Interviewer: The target is a phosphatase from Pogseptimavirus, or possibly one domain of it: MTYPILFLDFDGVINSDEGEIEWLKGDFFGFFQPHLVDRVNKITQAVPNCKLVISSTWRLDTDIDELADVCLRLGLTAEVIGKTCSFGKYSVRGNEIYAYLKDNAEELGHNYRAYVILDDDCDMLYPQRHNFVRVNGMKGIQESDVDKAIAIFLENL

The starting minibinder is: MSRADVTLVRMRSRKLASIIRNRPARFRSVYATSEGGIEILERRYRELERIKREILKTDDEEAKELLKWILKEIKKLLKDLKAAQ

Co-folded model of the target and the binder:
């Protein structure tokens, strides 16, 4: 039995370069933008049984229970089931995602394709290109990104 | 302060420190070009001092060091902005 996975980055997705100026002038605890979080929730709520795996630098030095609590406090409604490992600051993000899929292949399947990567950076692996929704980090996740992510999930369920 | 709260403080402090360290001119310009920018930065300073007092009660050494450094840098920027008007 398999379930869809959204690999979720935070920076440039649920916060943005435009929102950074407002954050620098506003409340320290207001860094993540609720309307961007709502857009992630549109994806995970439209796709049955969709789970979150966190790929953000915000996952560093946290355990899964703590990270799940942080995600809940941020307003994310889907279940957080894990985080990608870190291969250090020079690693390609796509390698960390690949490792997660490989390490969980007995559960997910060796040809598992029911995932989406939501990230503003372009350092994914070539085989991941059809599962990658590149967000404009200046603005964060947009409605067109939501549509693309849902379409990818529905094509691979 | 819950464990998740401390984590959020640490992560936000990392982000703020990165902005100050890597883009200091941009950081300054946020306040230098804003109406009431000095007052805004003073409010942020007081907010971060309050947060630091809470973090000092925890065992998160990274958050402690980041907030100490951030407050020092903001105080320097406040002096510079006040001198420039």
């Amino acid at each position: 039995m398999t379930y869809p996975i959204l690999f979720l980055d935070f920076d440039g997705v649920i916060n943005s370069d435009e929102g950074e100026i407002e954050w620098l002038k506003g409340d320290f605890f207001g860094f993540f933008q609720p309307h961007l979080v709502d857009r992630v929730n549109k994806i995970t709520q439209a796709v049955p049984n969709c789970k979150l795996v966190i790929s953000s630098t915000w996952r560093l030095d946290t355990d899964i229970d703590e990270l799940a609590d942080v995600c809940l406090r941020l307003g994310l409604t889907a279940e957080v089931i894990g985080k990608t490992c870190s291969f250090g600051k020079y690693s390609v993000r796509g390698n960390e995602i690949y490792a997660y899929l490989k390490d969980n292949a007995e559960e997910l399947g060796h040809n598992y394709r029911a995932y989406v990567i939501l990230d503003d950076d372009c350092d994914m692996l070539y085989p991941q290109r059809h599962n990658f929704v590149r967000v404009n980090g200046m603005k964060g996740i947009q409605e067109s990104d939501v549509d693309k992510a849902i379409a990818i999930f529905l094509e691979n369920l | 302060m819950s464990r998740a709260d401390v984590t959020l403080v640490r992560m936000r402090s990392r982000k703020l420190a990165s902005i100050i360290r890597n883009r200091p001119a941009r950081f300054r310009s946020v306040y230098a070009t804003s109406e009431g920018g000095i007052e805004i930065l003073e409010r942020r300073y007081r907010e971060l001092e309050r947060i630091k007092r809470e973090i000092l009660k925890t065992d998160d050494e990274e958050a402690k060091e980041l907030l100490k450094w951030i407050l020092k840098e903001i105080k320097k920027l406040l002096k510079d902005l006040k001198a420039a008007q």

Designer: Every structure and binding outcome here is computed, and none is measured.

Interviewer: What does the swap D5Q do in the binder's first helix?

Designer: By the model, the mutant is about as likely to bind as the start, which remains the current lead. The binder's D5 forms a salt bridge with the target's R73, while glutamine only rests against it, so that charge pair seems dispensable.

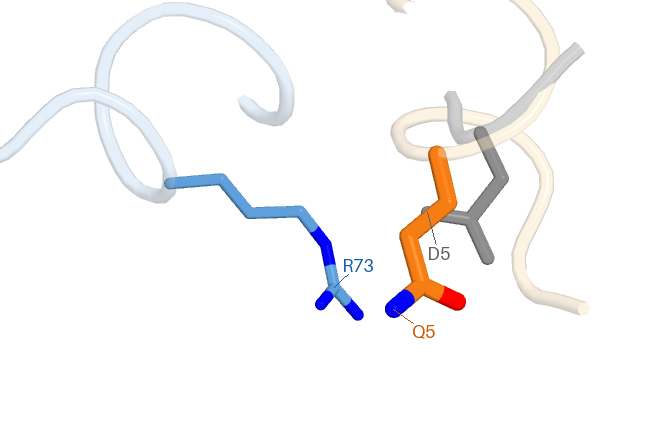
D5Q beside the target's R73, with the old side chain gray, the new one orange and target residues blue. In every panel, a dashed line is a polar contact in that particular model; only those that persist from model to model count as bonds in the text.

Interviewer: And M11G, in the same helix?

Designer: The model makes this mutant more likely to bind, and it becomes the current lead. Methionine lies against the target's W58, which glycine hardly reaches. However, the binder's L8 now meets the target's W58 and R73, and its A4 meets V70. Removing bulk may let the helix settle better.

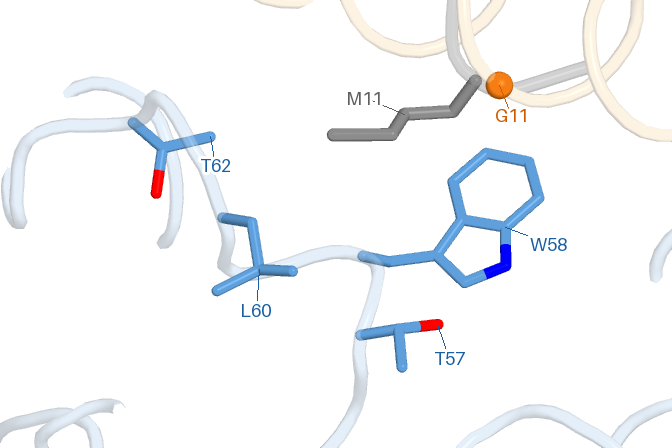
M11G with the target's T57, W58, L60 and T62.

Interviewer: With that glycine in place, how does D5N fare?

Designer: The predicted chance of binding hardly moves, so the lead stands. Asparagine replaces the salt bridge to the target's R73 with a hydrogen bond, again suggesting that the charge is optional.

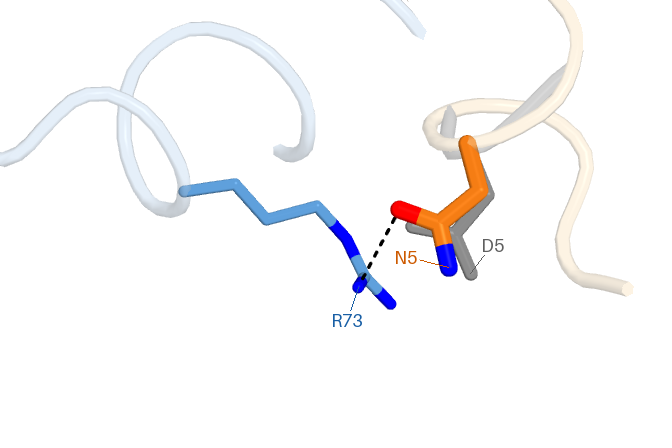
D5N next to the target's R73.

Interviewer: What about Y31F, in the binder's second helix?

Designer: That mutant is less likely to bind, by the model, and is dropped. Tyrosine lies against the target's L24 and hydrogen bonds to its backbone. Phenylalanine lacks the hydroxyl and only grazes L24, and the binder's R12 and R43 also lose bonds to target backbone. The hydroxyl probably helps position this region.

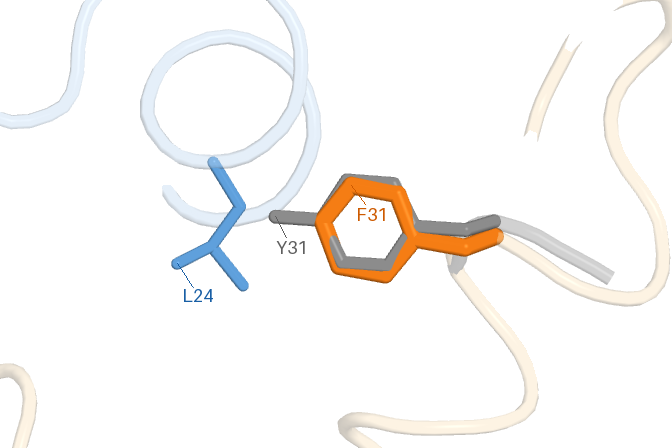
Y31F alongside the target's L24.

Interviewer: E47K reverses a charge in the third helix. What happens?

Designer: Binding is about as likely as before in the model, so E47 stays. Glutamate sits near the target's negative D27 and hydrogen bonds to the backbone of its F28. Lysine gains a salt bridge with D27 but gives up that backbone bond, and the effects may cancel.

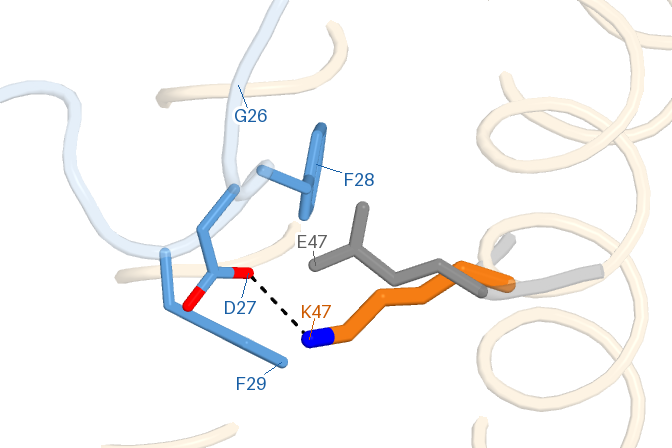
E47K with the target's G26, D27, F28 and F29.

Interviewer: What comes of G11H?

Designer: The model rates it less likely to bind, so glycine stays. Histidine touches the target's W58 and hydrogen bonds to its backbone and to T62. Yet the binder's A4 leaves the target's V70, and its K15 switches salt bridges from the target's D11 to E20. As with methionine, bulk here may shift the helix.

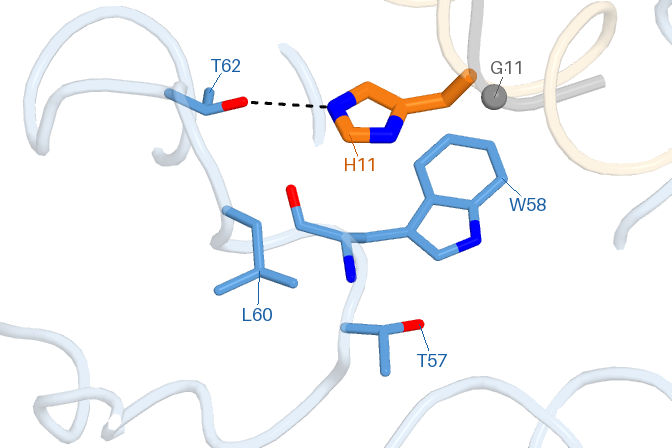
G11H among the target's T57, W58, L60 and T62.

Interviewer: How about L16I, in the first helix?

Designer: Its predicted likelihood of binding falls, and the lead is unchanged. Leucine only brushes the target's W23, L24 and F28, whereas isoleucine presses against W23 and F28. Those contacts don't explain the loss, though isoleucine's branch near the backbone generally suits helices less well.

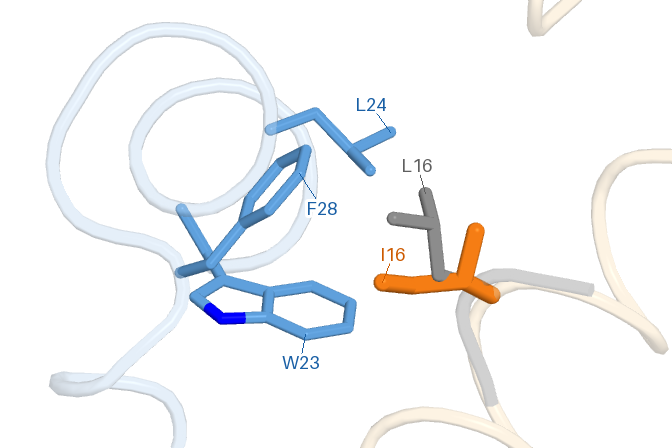
L16I near the target's W23, L24 and F28.

Interviewer: What if R10P and R26K come together?

Designer: This mutant is far less likely to bind, by the model, and is discarded. It has no reliably predicted placement on the target. In the lead, the binder's R10 skims the target's L60, D61, T62 and E66, while its R26 pairs with the target's E20. Proline could disrupt the first helix, but neither swap is tested alone.

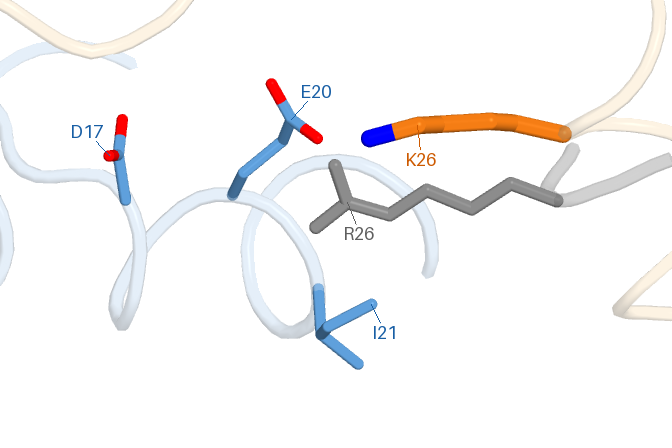
R26K, laid onto the earlier design's pose, with the target's D17, E20 and I21.

Interviewer: And A4V, near the start of the binder?

Designer: The model sees no real change in the chance of binding, so alanine stays. Both side chains lie against the target's D69, V70 and R73. Contacts elsewhere come and go, and the extra bulk seems merely tolerated.

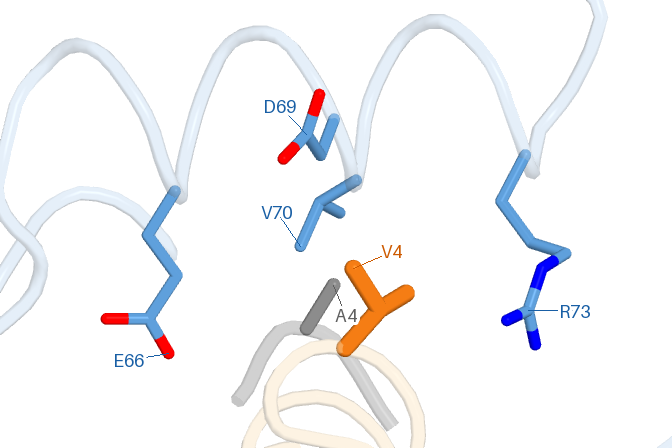
A4V with the target's E66, D69, V70 and R73.

Interviewer: Back at binder position 47, what does E47Q do?

Designer: It is more likely to bind, according to the model, and joins M11G in the current lead. Glutamine trades the repulsion from the target's D27 for a hydrogen bond. Unlike lysine, it also keeps the bond to the target's F28 backbone, which may be why it helps. The binder's R44 also gains contact with the target's L24 and F28.

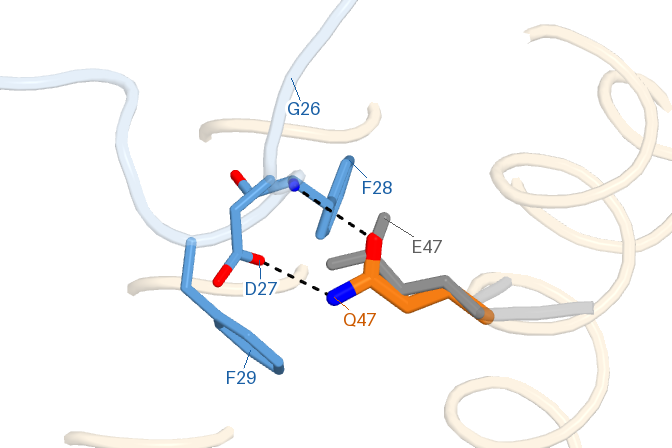
E47Q beside the target's G26, D27, F28 and F29.

Interviewer: What about R44K, one turn away?

Designer: By the model, it is neither more nor less likely to bind, and arginine stays. Arginine hydrogen bonds to the backbone of the target's W23, L24 and G26. Lysine keeps the L24 and G26 bonds, which seem sufficient, though it also loses touch with the target's F28.

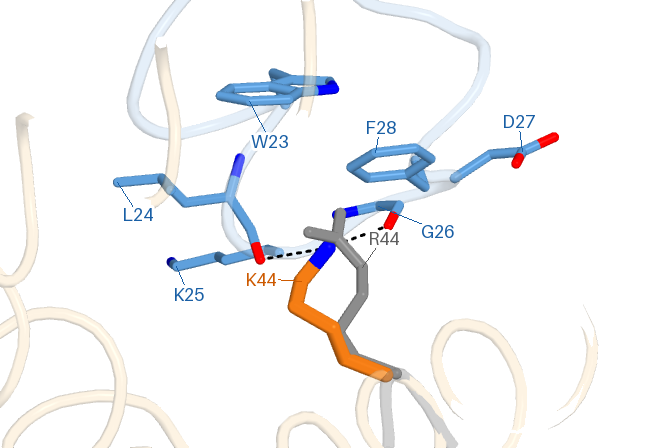
R44K with the target's W23, L24, K25, G26, D27 and F28.

Interviewer: How do R12K and R26L fare together?

Designer: The pair leaves the mutant less likely to bind in the model, so neither is kept. The binder's R12 lies among the target's W23, F28, F29 and F31, bonding to the F28 and F29 backbone. Lysine retains some aromatic contact but loses those bonds, while leucine at 26 gives up the salt bridge to the target's E20. Either loss could be responsible.

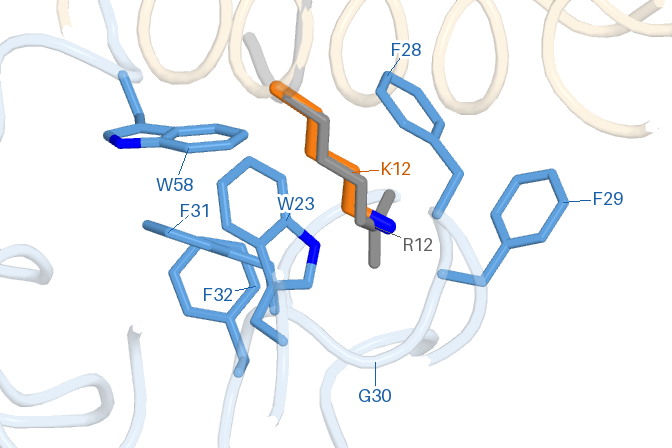
R12K amid the target's W23, F28, F29, G30, F31, F32 and W58.

Interviewer: And F27Y, in the binder's second helix?

Designer: Predicted binding is about as likely as for the lead, which stands. Either ring rests on the target's L24, and the added hydroxyl finds no partner on the target.

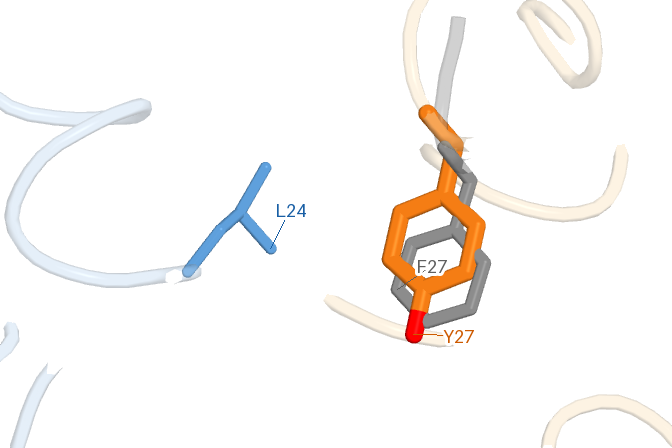
F27Y against the target's L24.

Interviewer: What does D5Y do?

Designer: The model puts its chance of binding level with the lead's, so aspartate stays. Tyrosine abandons the target's R73 and leans on its F29 instead. This position seems to accept quite different chemistries.

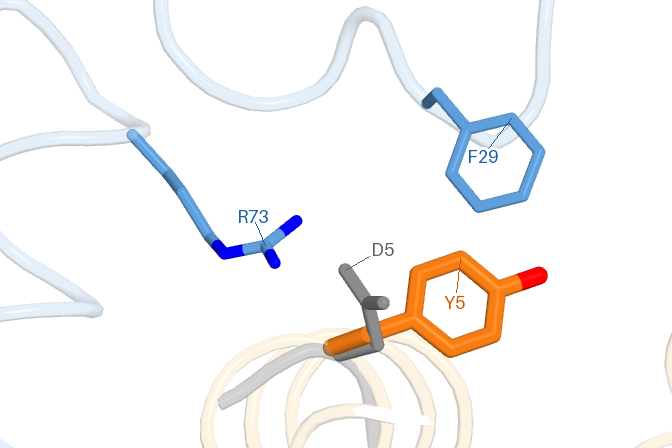
D5Y with the target's F29 and R73.

Interviewer: How does L8I turn out?

Designer: It is much less likely to bind, by the model, and leucine stays. Leucine contacts the target's W58, V70 and R73. Isoleucine keeps W58 and V70 but exchanges R73 for F29, and the binder's K15 loses its salt bridge to the target's D11. The contacts don't fully explain so large a drop, but branching near the backbone may fit poorly here.

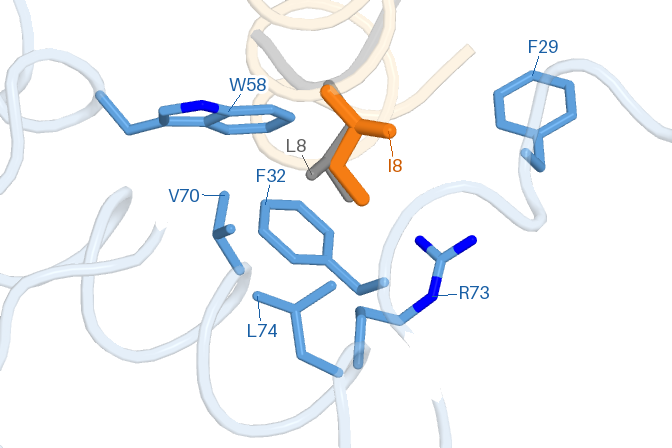
L8I among the target's F29, F32, W58, V70, R73 and L74.

Interviewer: What happens with T7Y and R12N together?

Designer: The model finds this mutant more likely to bind, and both swaps enter the current lead. Threonine hydrogen bonds to the target's E66 and touches V70. Tyrosine spreads across the target's W58, T62, E66 and V70 and bonds to the W58 backbone. Asparagine at 12 lets go of the target's F29 but keeps W23, F28, F31 and the F28 backbone bond. The binder's L8 shifts from the target's W58 to its F29, F32 and L74. Fuller hydrophobic packing may explain the gain, but neither swap can be credited alone.

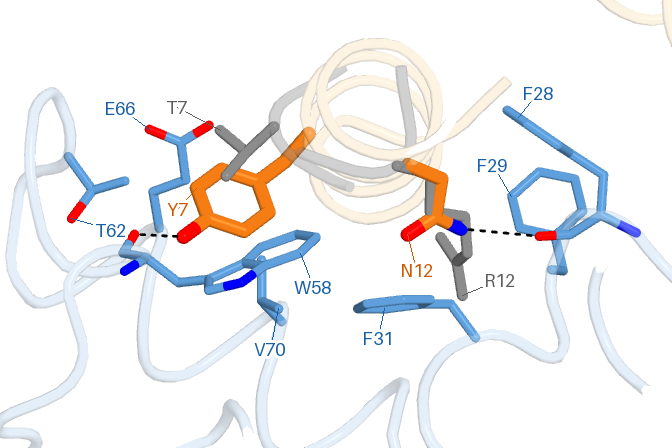
R12N and T7Y with the target's F28, F29, F31, W58, T62, E66 and V70.

Interviewer: On that lead, what about L8F?

Designer: The modelled likelihood of binding is essentially unchanged, so leucine remains. Phenylalanine touches the same target residues, F29, F32, V70, R73 and L74. Like leucine, it branches farther from the backbone than isoleucine does, which may be why it fits.

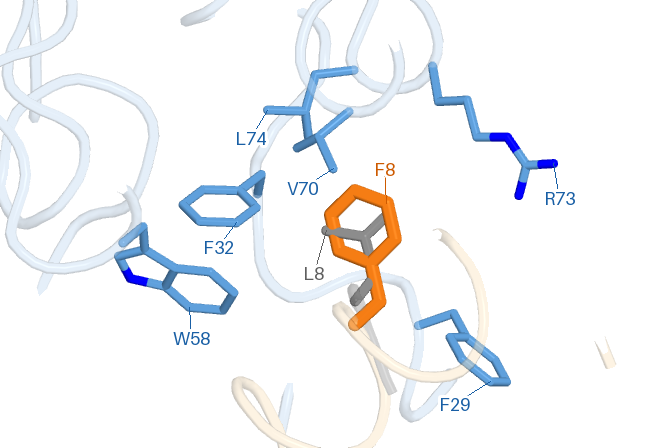
L8F with the target's F29, F32, W58, V70, R73 and L74.

Interviewer: And Y7I combined with V9M?

Designer: Binding becomes less likely, by the model, and both are dropped. Isoleucine at 7 keeps the target's T62, E66 and V70 but loses W58, backbone bond included, and the binder's L8 slips off the target's F32 and L74. Methionine at 9 touches the target's F29, as valine does. Losing the tyrosine is the likelier cause, though the swaps aren't separated.

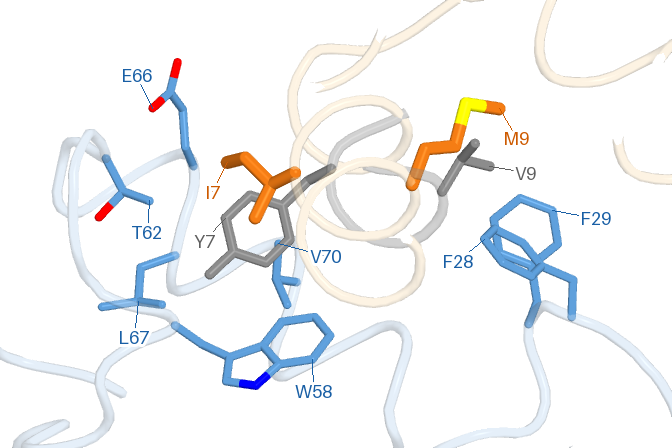
Y7I and V9M near the target's F28, F29, W58, T62, E66, L67 and V70.

Interviewer: Which design is best overall?

Designer: The one carrying T7Y, M11G, R12N and E47Q. By the model, it is far more likely to bind than the start, and its interface is confidently predicted. Its sequence is: MSRADVYLVRGNSRKLASIIRNRPARFRSVYATSEGGIEILERRYRQLERIKREILKTDDEEAKELLKWILKEIKKLLKDLKAAQ

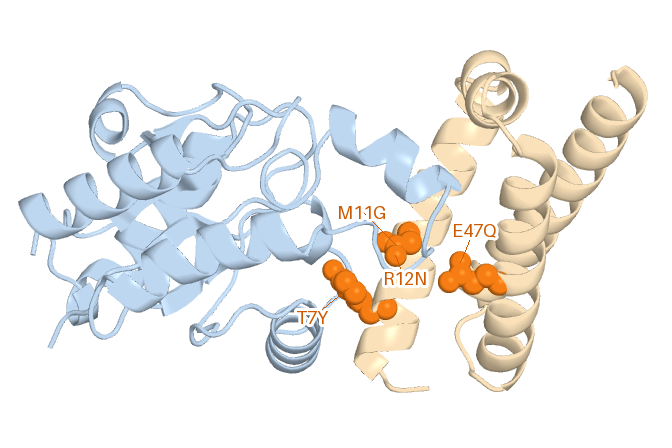
The whole final complex, with the target pale blue, the binder pale orange and the side chains that differ from the start as orange spheres.

Interviewer: What does this target want from a binder?

Designer: The predictions favor a first helix fitted closely to the target's aromatic surface. That means leucine or phenylalanine at binder position 8, glycine at 11, and tyrosine at 7 paired with asparagine at 12. They also favor hydrogen bonds to exposed target backbone: from the binder's Y31 to L24, from its arginine or lysine at 44 to G26, and from its neutral Q47 to F28. Binder positions 4, 5 and 27 tolerate the swaps tried.

The predictions disfavor bulk at binder position 11, isoleucine at 8 or 16, losing the Y31 hydroxyl, and a negative charge facing the target's D27. Proline in the first helix and replacing the binder's R26 look risky, though each appears only in a paired swap.